Target, an antibiotic biosynthesis monooxygenase from Massilia (possibly one domain of it): MTGTAFIITFTTRPEAASDFRAMLENLKRDLPAVAGCRGVSIFRAKDDPAVFTLVEQWDSEQAHKAHIDRLTGSGGWDAIAACLLEPPSGRYVSQL

Starting antibody Fv: VH: EVQLVQSGPELKKPGASVKVSCKASGYRIELYSTNWVRQAPGQGLEWMGWILGALDTTTYADDFKGRFVFSLDTSVSTAYLQISSLKAEDTAVYYCERSPNTDNWGQGTLVTVSS VL: DIQVTQSPSSLSASVGDRVTITCITSTDVNNYLNWYQQKPGKVPKLLISGASTLQPGVPSRFSGSGSGTDFTLTISSLQPEDVATYYCLQGDDAVLTFGQGTKVEIK

Here is the predicted structure of the unmutated complex.
């Protein structure tokens, strides 16, 4: 029993889906290097090219919050938010 | 067009509470952080913290942990700053700002705390 | 917390002078450093984001430079309307920090 997982689903504006996918490919490479991140799996909905789900593995919820805070403060979140049609849906989960 | 409109000036006594509002238009307030910035008379800008509804996170600078509470009401597109147990040193202009790295500021709200 | 040291705290210069203001951060902020202008009685205005990106509508006499821990705002030819206090803001940390400000006056 170590760490926590965060599942988040993004819904983009249709015209932003391609740019968002490119952003996620960079994130897939870069996120595992962030302090406290153990990895990420990225999924695209088969029935909607504008819907993406991430499963992120973190050492703790605190490590994930620290990442969110840096993403927000640096302006990185603003780039994500500009692509979105609606607020993302995210939650911490435990593996059964 | 993005706009942030803040509530009017407040005159309060020490020990009271105040709630400053910041109404956003032109965007969904929960998608972007709302930053709060304080400026005491004749002093510089102090970042107080932010609230980001989309990721359910709130962060306070150390000097603002405790008596300062940020909240959102998305049904009226409004962010709030509540200050409890007001002290004379809380006298300042309080600004809301959408996200760092943008140029979207409220007009400021003067809170005056005097006995 | 990242410390931000802004210098000078005030300066007085003639119209047409080149003015430089510096911010030094205690750690590398990865160019997440903004510059703001606040004219007396007005709300702050973002001039430069990301250390060097000039914001729309900002006169080209303003520029930002630097990287890592050392950052500079330059006004190439000071104008009367540039009388203001200037602030830097670091944005690479969970907690943001303003510099203490630089008051610019015309002598």
């Amino acid at each position: 029993m170590t760490g926590t997982a965060f599942i988040i689903t993004f819904t983009t504006r249709p015209e932003a889906a391609s740019d968002f996918r490119a952003m996620l490919e960079n994130l897939k490479r870069d996120l595992p290097a962030v302090a406290g991140c153990r990895g990420v799996s990225i999924f695209r909905a088969k029935d909607d090219p504008a819907v993406f789900t991430l499963v992120e593995q973190w050492d703790s919820e605190q490590a994930h919050k620290a990442h969110i805070d840096r993403l927000t403060g640096s302006g990185g979140w603003d780039a994500i938010a500009a692509c979105l049609l609606e607020p993302p849906s995210g939650r911490y989960v435990s593996q059964l | 067009e993005v706009q942030l409109v803040q509530s009017g000036p407040e005159l309060k006594k020490p020990g009271a509470s105040v709630k400053v509002s910041c109404k956003a238009s032109g965007y969904r307030i929960e998608l972007y952080s709302t930053n709060w910035v304080r400026q005491a008379p004749g002093q510089g800008l102090e970042w107080m913290g932010w609230i980001l509804g989309a990721l359910d996170t709130t962060t306070y600078a150390d000097d603002f942990k405790g008596r300062f509470v940020f909240s959102l009401d998305t049904s009226v597109s409004t962010a709030y700053l509540q200050i409890s147990s007001l002290k004379a040193e809380d006298t300042a202009v309080y600004y809301c700002e959408r996200s760092p790295n943008t140029d979207n500021w409220g007009q400021g709200t003067l809170v005056t705390v005097s006995s | 917390d990242i410390q931000v040291t802004q210098s000078p705290s005030s300066l007085s210069a003639s119209v047409g002078d080149r003015v430089t203001i510096t911010c030094i951060t205690s750690t590398d902020v990865n160019n997440y450093l903004n510059w703001y202008q606040q004219k007396p009685g007005k709300v702050p205005k973002l001039l430069i984001s990301g250390a060097s990106t000039l914001q729309p509508g900002v006169p080209s006499r303003f520029s930002g430079s630097g990287s890592g821990t050392d950052f500079t705002l330059t006004i190439s030819s000071l104008q009367p309307e540039d009388v203001a206090t200037y602030y830097c803001l670091q944005g690479d940390d969970a907690v943001l920090t303003f510099g203490q400000g630089t008051k610019v006056e015309i002598k």

The site is a largely helical stretch from His64 to Ala82, the loop from Leu84 to Pro88, and the strand residues Phe6 and Ile8. Antibody residues are marked HC (heavy chain) or LC (light chain) and numbered sequentially along each chain; unmarked residues are the target's. All structures and effects on binding here come from computation, not experiment.

Round 1 tries HC L31V in CDR-H1, where the leucine rests on Pro87 and makes a backbone hydrogen bond to Trp77. The change is predicted to be neutral. Valine keeps both contacts and adds Ala81, so a smaller aliphatic side chain seems adequate. The starting design remains the current lead.

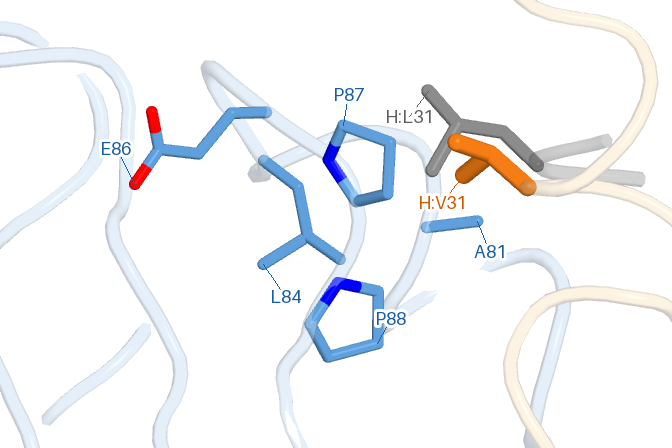
HC L31V near Ala81 and Pro87, with the old side chain gray, the new one orange and target residues blue. The close-ups each come from a single predicted structure, whose polar contacts are dashed; the text goes by what most predictions agree on, which may be fewer bonds.

Next door, HC Y32K replaces a ring lying against Asp78 and Ala81. This is predicted to be strongly deleterious, and no reliable complex emerges. Lysine might in principle pair with Asp78, but it probably cannot replace the ring's broad packing surface.

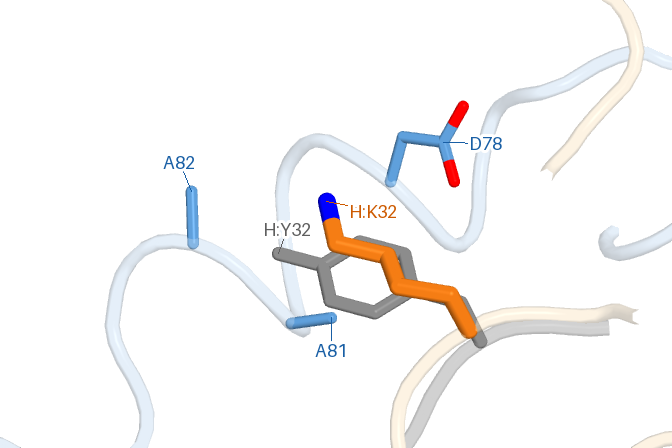
HC Y32K with Asp78, Ala81 and Ala82.

Round 3 makes LC G91H in CDR-L3, where the glycine shares a backbone-to-backbone hydrogen bond with Ser74. The predicted effect is strongly deleterious. The model cannot place the antibody with confidence, perhaps because a rigid, polar ring fits poorly where the backbones meet.

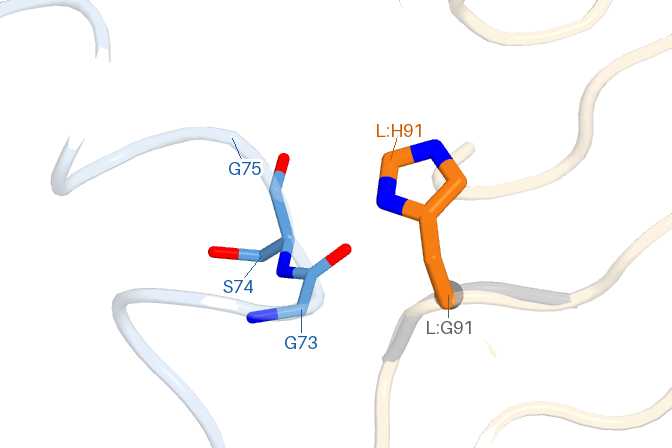
LC G91H, overlaid on the earlier design's pose, beside Gly73, Ser74 and Gly75.

In CDR-H2, HC L55E alters a leucine that sits against Ile68 and Trp77. It is predicted to be severely deleterious, with no trustworthy binding mode. Burying a carboxylate against these hydrophobic residues would likely cost hydration with little in return.

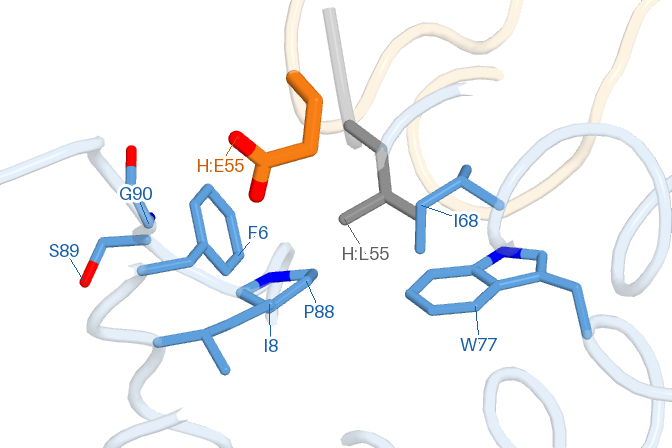
HC L55E facing Phe6, Ile8, Ile68 and Trp77.

Round 5 is HC S99D, at a CDR-H3 serine that hydrogen-bonds to Asp78. The change is predicted to be deleterious. The aspartate still touches Asp78, but a hydrogen bond has given way to two neighboring negative charges, which presumably repel.

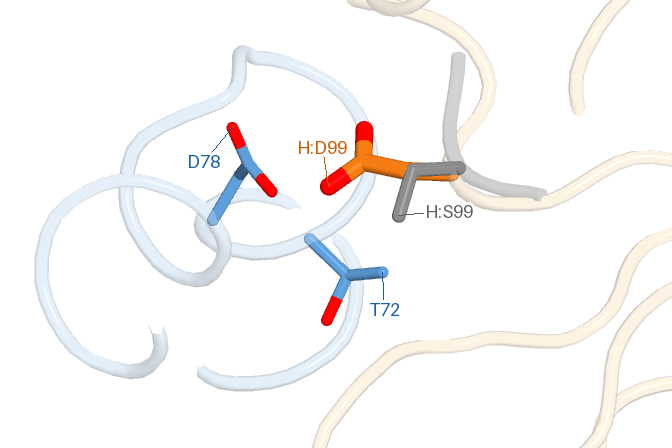
HC S99D with Thr72 and Asp78.

Round 6 combines HC L52P, at a CDR-H2 leucine touching Trp77, with HC P100R, at a CDR-H3 proline touching Gly73. The pair is predicted to be strongly deleterious and yields no convincing pose. Proline could distort CDR-H2, or arginine could crowd the target, but the two effects cannot be separated.

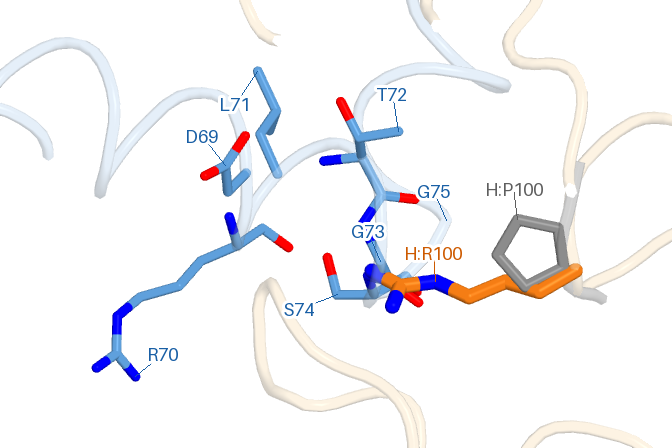
HC P100R, overlaid on the earlier design's pose, near Thr72, Gly73 and Ser74.

HC W50F shrinks a CDR-H2 ring that covers Asp69, Thr72 and Gly73. The prediction is neutral, so it is not kept. Phenylalanine lets go of Gly73 but holds the other two, while HC Thr57 gains a hydrogen bond to Asp69. One ring apparently does most of the job.

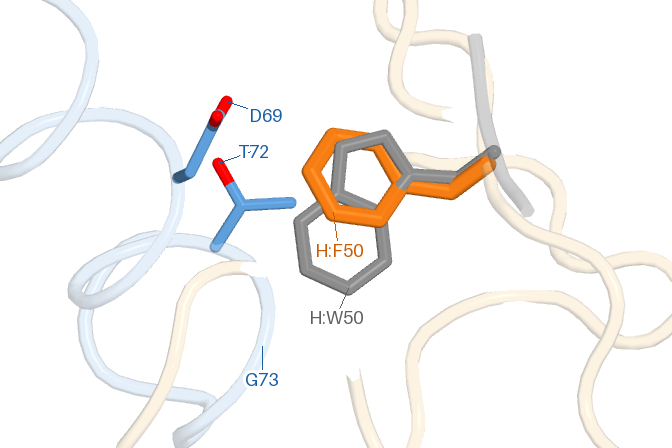
HC W50F against Asp69, Thr72 and Gly73.

Round 8 tests HC R28K in CDR-H1, where the arginine leans on Pro87. This is predicted to be neutral, leaving the starting design as the current lead. Lysine trades that contact for a hydrogen bond to the Leu85 backbone, seemingly an even exchange.

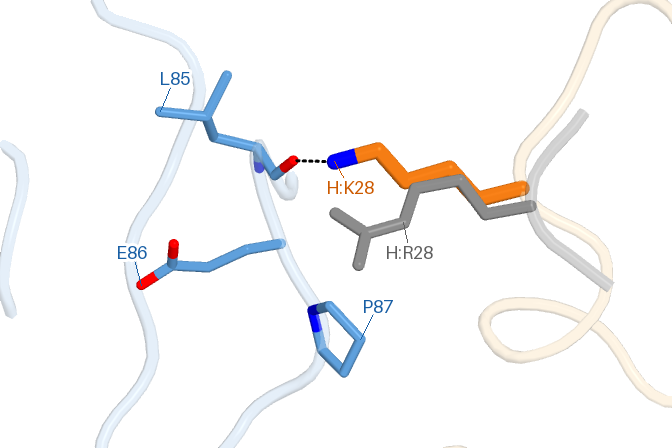
HC R28K alongside Leu85, Glu86 and Pro87.

HC P100I, on its own, replaces the proline resting on Gly73. It is predicted to be beneficial and becomes the current lead. Isoleucine packs against Ser74, and the interface shifts: HC Tyr32 hydrogen-bonds to the Ala82 backbone, HC Thr57 bonds to Asp69, and HC Leu52 reaches Thr72. Meanwhile HC Thr59 loses its bonds to Lys65 and Asp69, and HC Ala54 leaves Pro88. Lifting proline's backbone constraint may let the loop settle more comfortably.

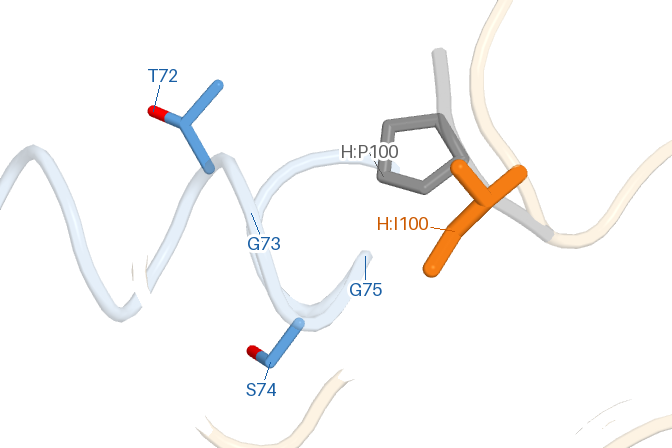
HC P100I beside Thr72, Gly73, Ser74 and Gly75.

Round 10 makes HC L55G, removing the side chain that meets Ile68 and Trp77. The change is predicted to be strongly deleterious. Glycine holds no lasting contact, and the HC Arg28 contact with Pro87 and HC Thr57 bond to Asp69 also vanish. Together with the glutamate result, this suggests the patch needs hydrophobic filling.

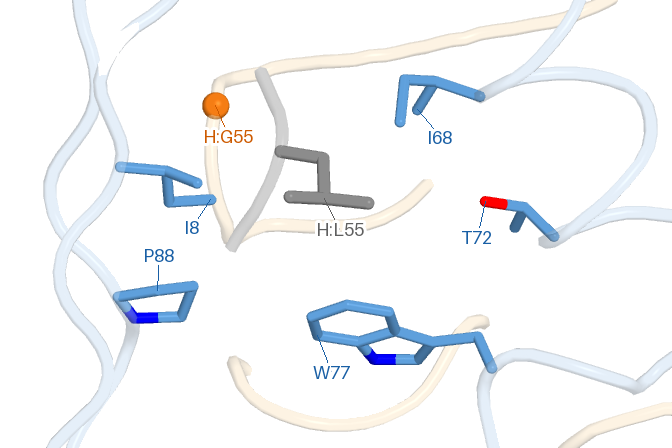
HC L55G with Ile8, Ile68 and Trp77.

Round 11 pairs HC R28K with HC Y32F. In the current lead, the arginine touches Glu86 and Pro87, while the tyrosine lies on Asp78 and Ala81 and bonds to the Ala82 backbone. The combination is predicted to be strongly deleterious. Lysine again finds Leu85, and phenylalanine keeps the packing but loses the hydrogen bond. Since HC R28K alone is neutral in round 8, the missing hydroxyl is the likelier cause, though that comparison uses a different background.

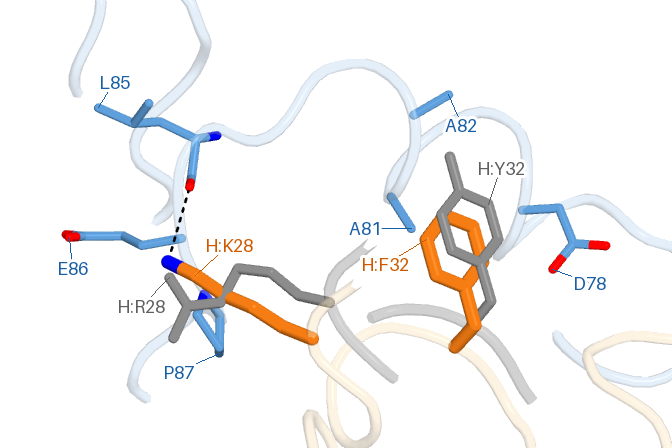
HC Y32F near Asp78, Ala81 and Ala82, and HC R28K near Leu85, Glu86 and Pro87.

HC T57R alters the CDR-H2 threonine now hydrogen-bonded to Asp69. The predicted effect is beneficial, making this the current lead. Arginine forms a salt bridge with Asp69 and lies along Lys65. The bridge plausibly outweighs both the nearby like charge and the loss of LC Asp92's bonds to Arg70.

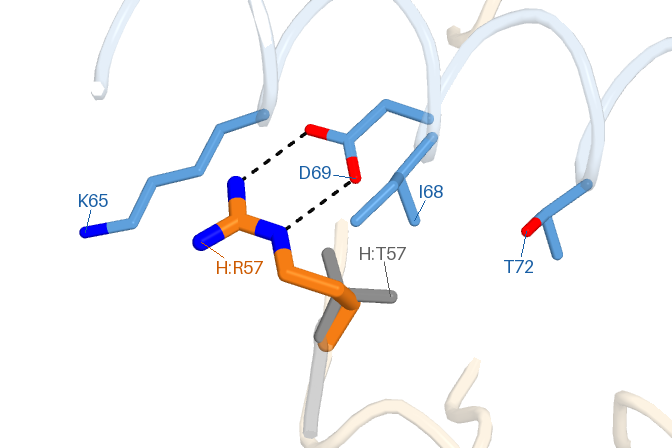
HC T57R among Lys65, Ile68, Asp69 and Thr72.

Round 13 brings HC L55M, at the leucine on Ile68 and Trp77, together with HC S99A, at the serine bonded to Asp78. The pair is predicted to be beneficial, and both join the current lead. Methionine keeps the leucine's partners and extends to Phe6 and Ile8. Alanine only grazes Asp78, which now bonds to the backbones of HC Ile100 and HC Asn101, while HC Ile100 moves off Ser74 and gains Gly75. Deeper hydrophobic packing and a reseated CDR-H3 could both contribute; neither change is tested alone.

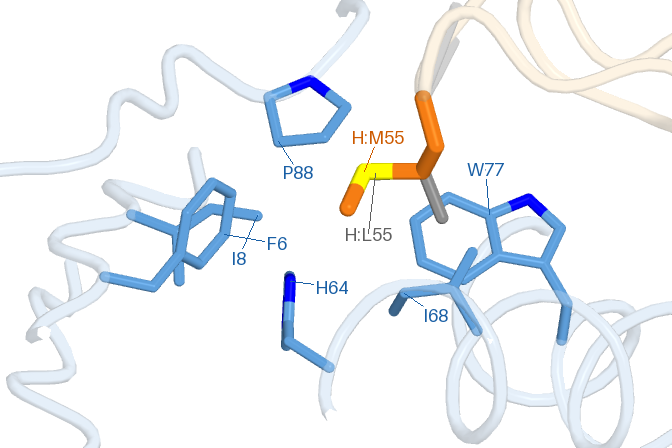
HC L55M with Phe6, Ile8, Ile68 and Trp77.

LC G91L revisits the glycine whose backbone bonds to Ser74. It is predicted to be neutral and is not carried forward. Leucine swaps the hydrogen bond for packing on Ser74, and HC Trp50 picks up Gly73. Bulk alone therefore may not explain the histidine result, although the surrounding design differs.

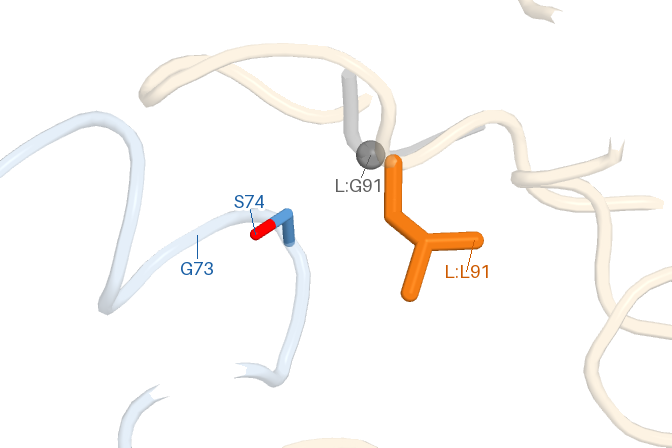
LC G91L next to Gly73 and Ser74.

Round 15 tries HC L31F, where the leucine now touches Leu84 and Pro87 and keeps its backbone bond to Trp77. The change is predicted to be deleterious. The ring adds Leu85 and Glu86, and HC Ser33 bonds to Asp78, but HC Tyr32 loses its bond to Ala82, and HC Ile100 and HC Asn101 lose theirs to Asp78. The larger side chain seems to nudge its neighbors out of place.

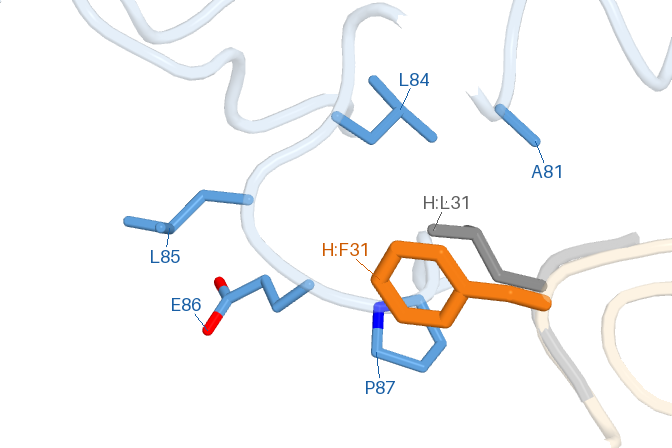
HC L31F against Leu84, Leu85, Glu86 and Pro87.

The best design overall comes from round 13 and carries HC L55M, T57R, S99A and P100I. It is predicted to bind far better than the start, with a confidently modelled interface in which LC Asp92 again pairs with Arg70.

Its sequence: VH: EVQLVQSGPELKKPGASVKVSCKASGYRIELYSTNWVRQAPGQGLEWMGWILGAMDRTTYADDFKGRFVFSLDTSVSTAYLQISSLKAEDTAVYYCERAINTDNWGQGTLVTVSS VL: DIQVTQSPSSLSASVGDRVTITCITSTDVNNYLNWYQQKPGKVPKLLISGASTLQPGVPSRFSGSGSGTDFTLTISSLQPEDVATYYCLQGDDAVLTFGQGTKVEIK

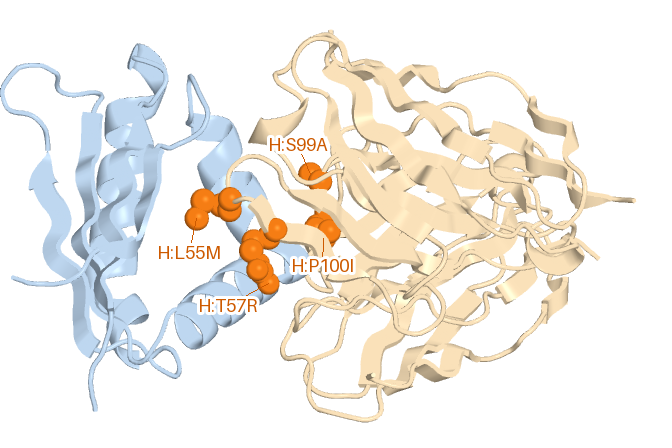
The final complex, with the target pale blue, the antibody pale orange and the side chains that differ from the start as orange spheres.

For this target, the predictions favor a hydrophobic side chain at HC 55, filling the patch of Phe6, Ile8, Ile68 and Trp77, with methionine in the best design. They favor arginine at HC 57 opposite Asp69, tyrosine at HC 32 reaching the Ala82 backbone, and isoleucine at HC 100 near Gly73 and Gly75. HC 99 appears to suit a small, uncharged residue, with the adjacent backbone serving Asp78. There is latitude for leucine or valine at HC 31, tryptophan or phenylalanine at HC 50, and glycine or leucine at LC 91. The predictions disfavor glutamate or glycine at HC 55, aspartate at HC 99, lysine at HC 32, phenylalanine at HC 31 and histidine at LC 91, as well as the HC pairs L52P with P100R and R28K with Y32F.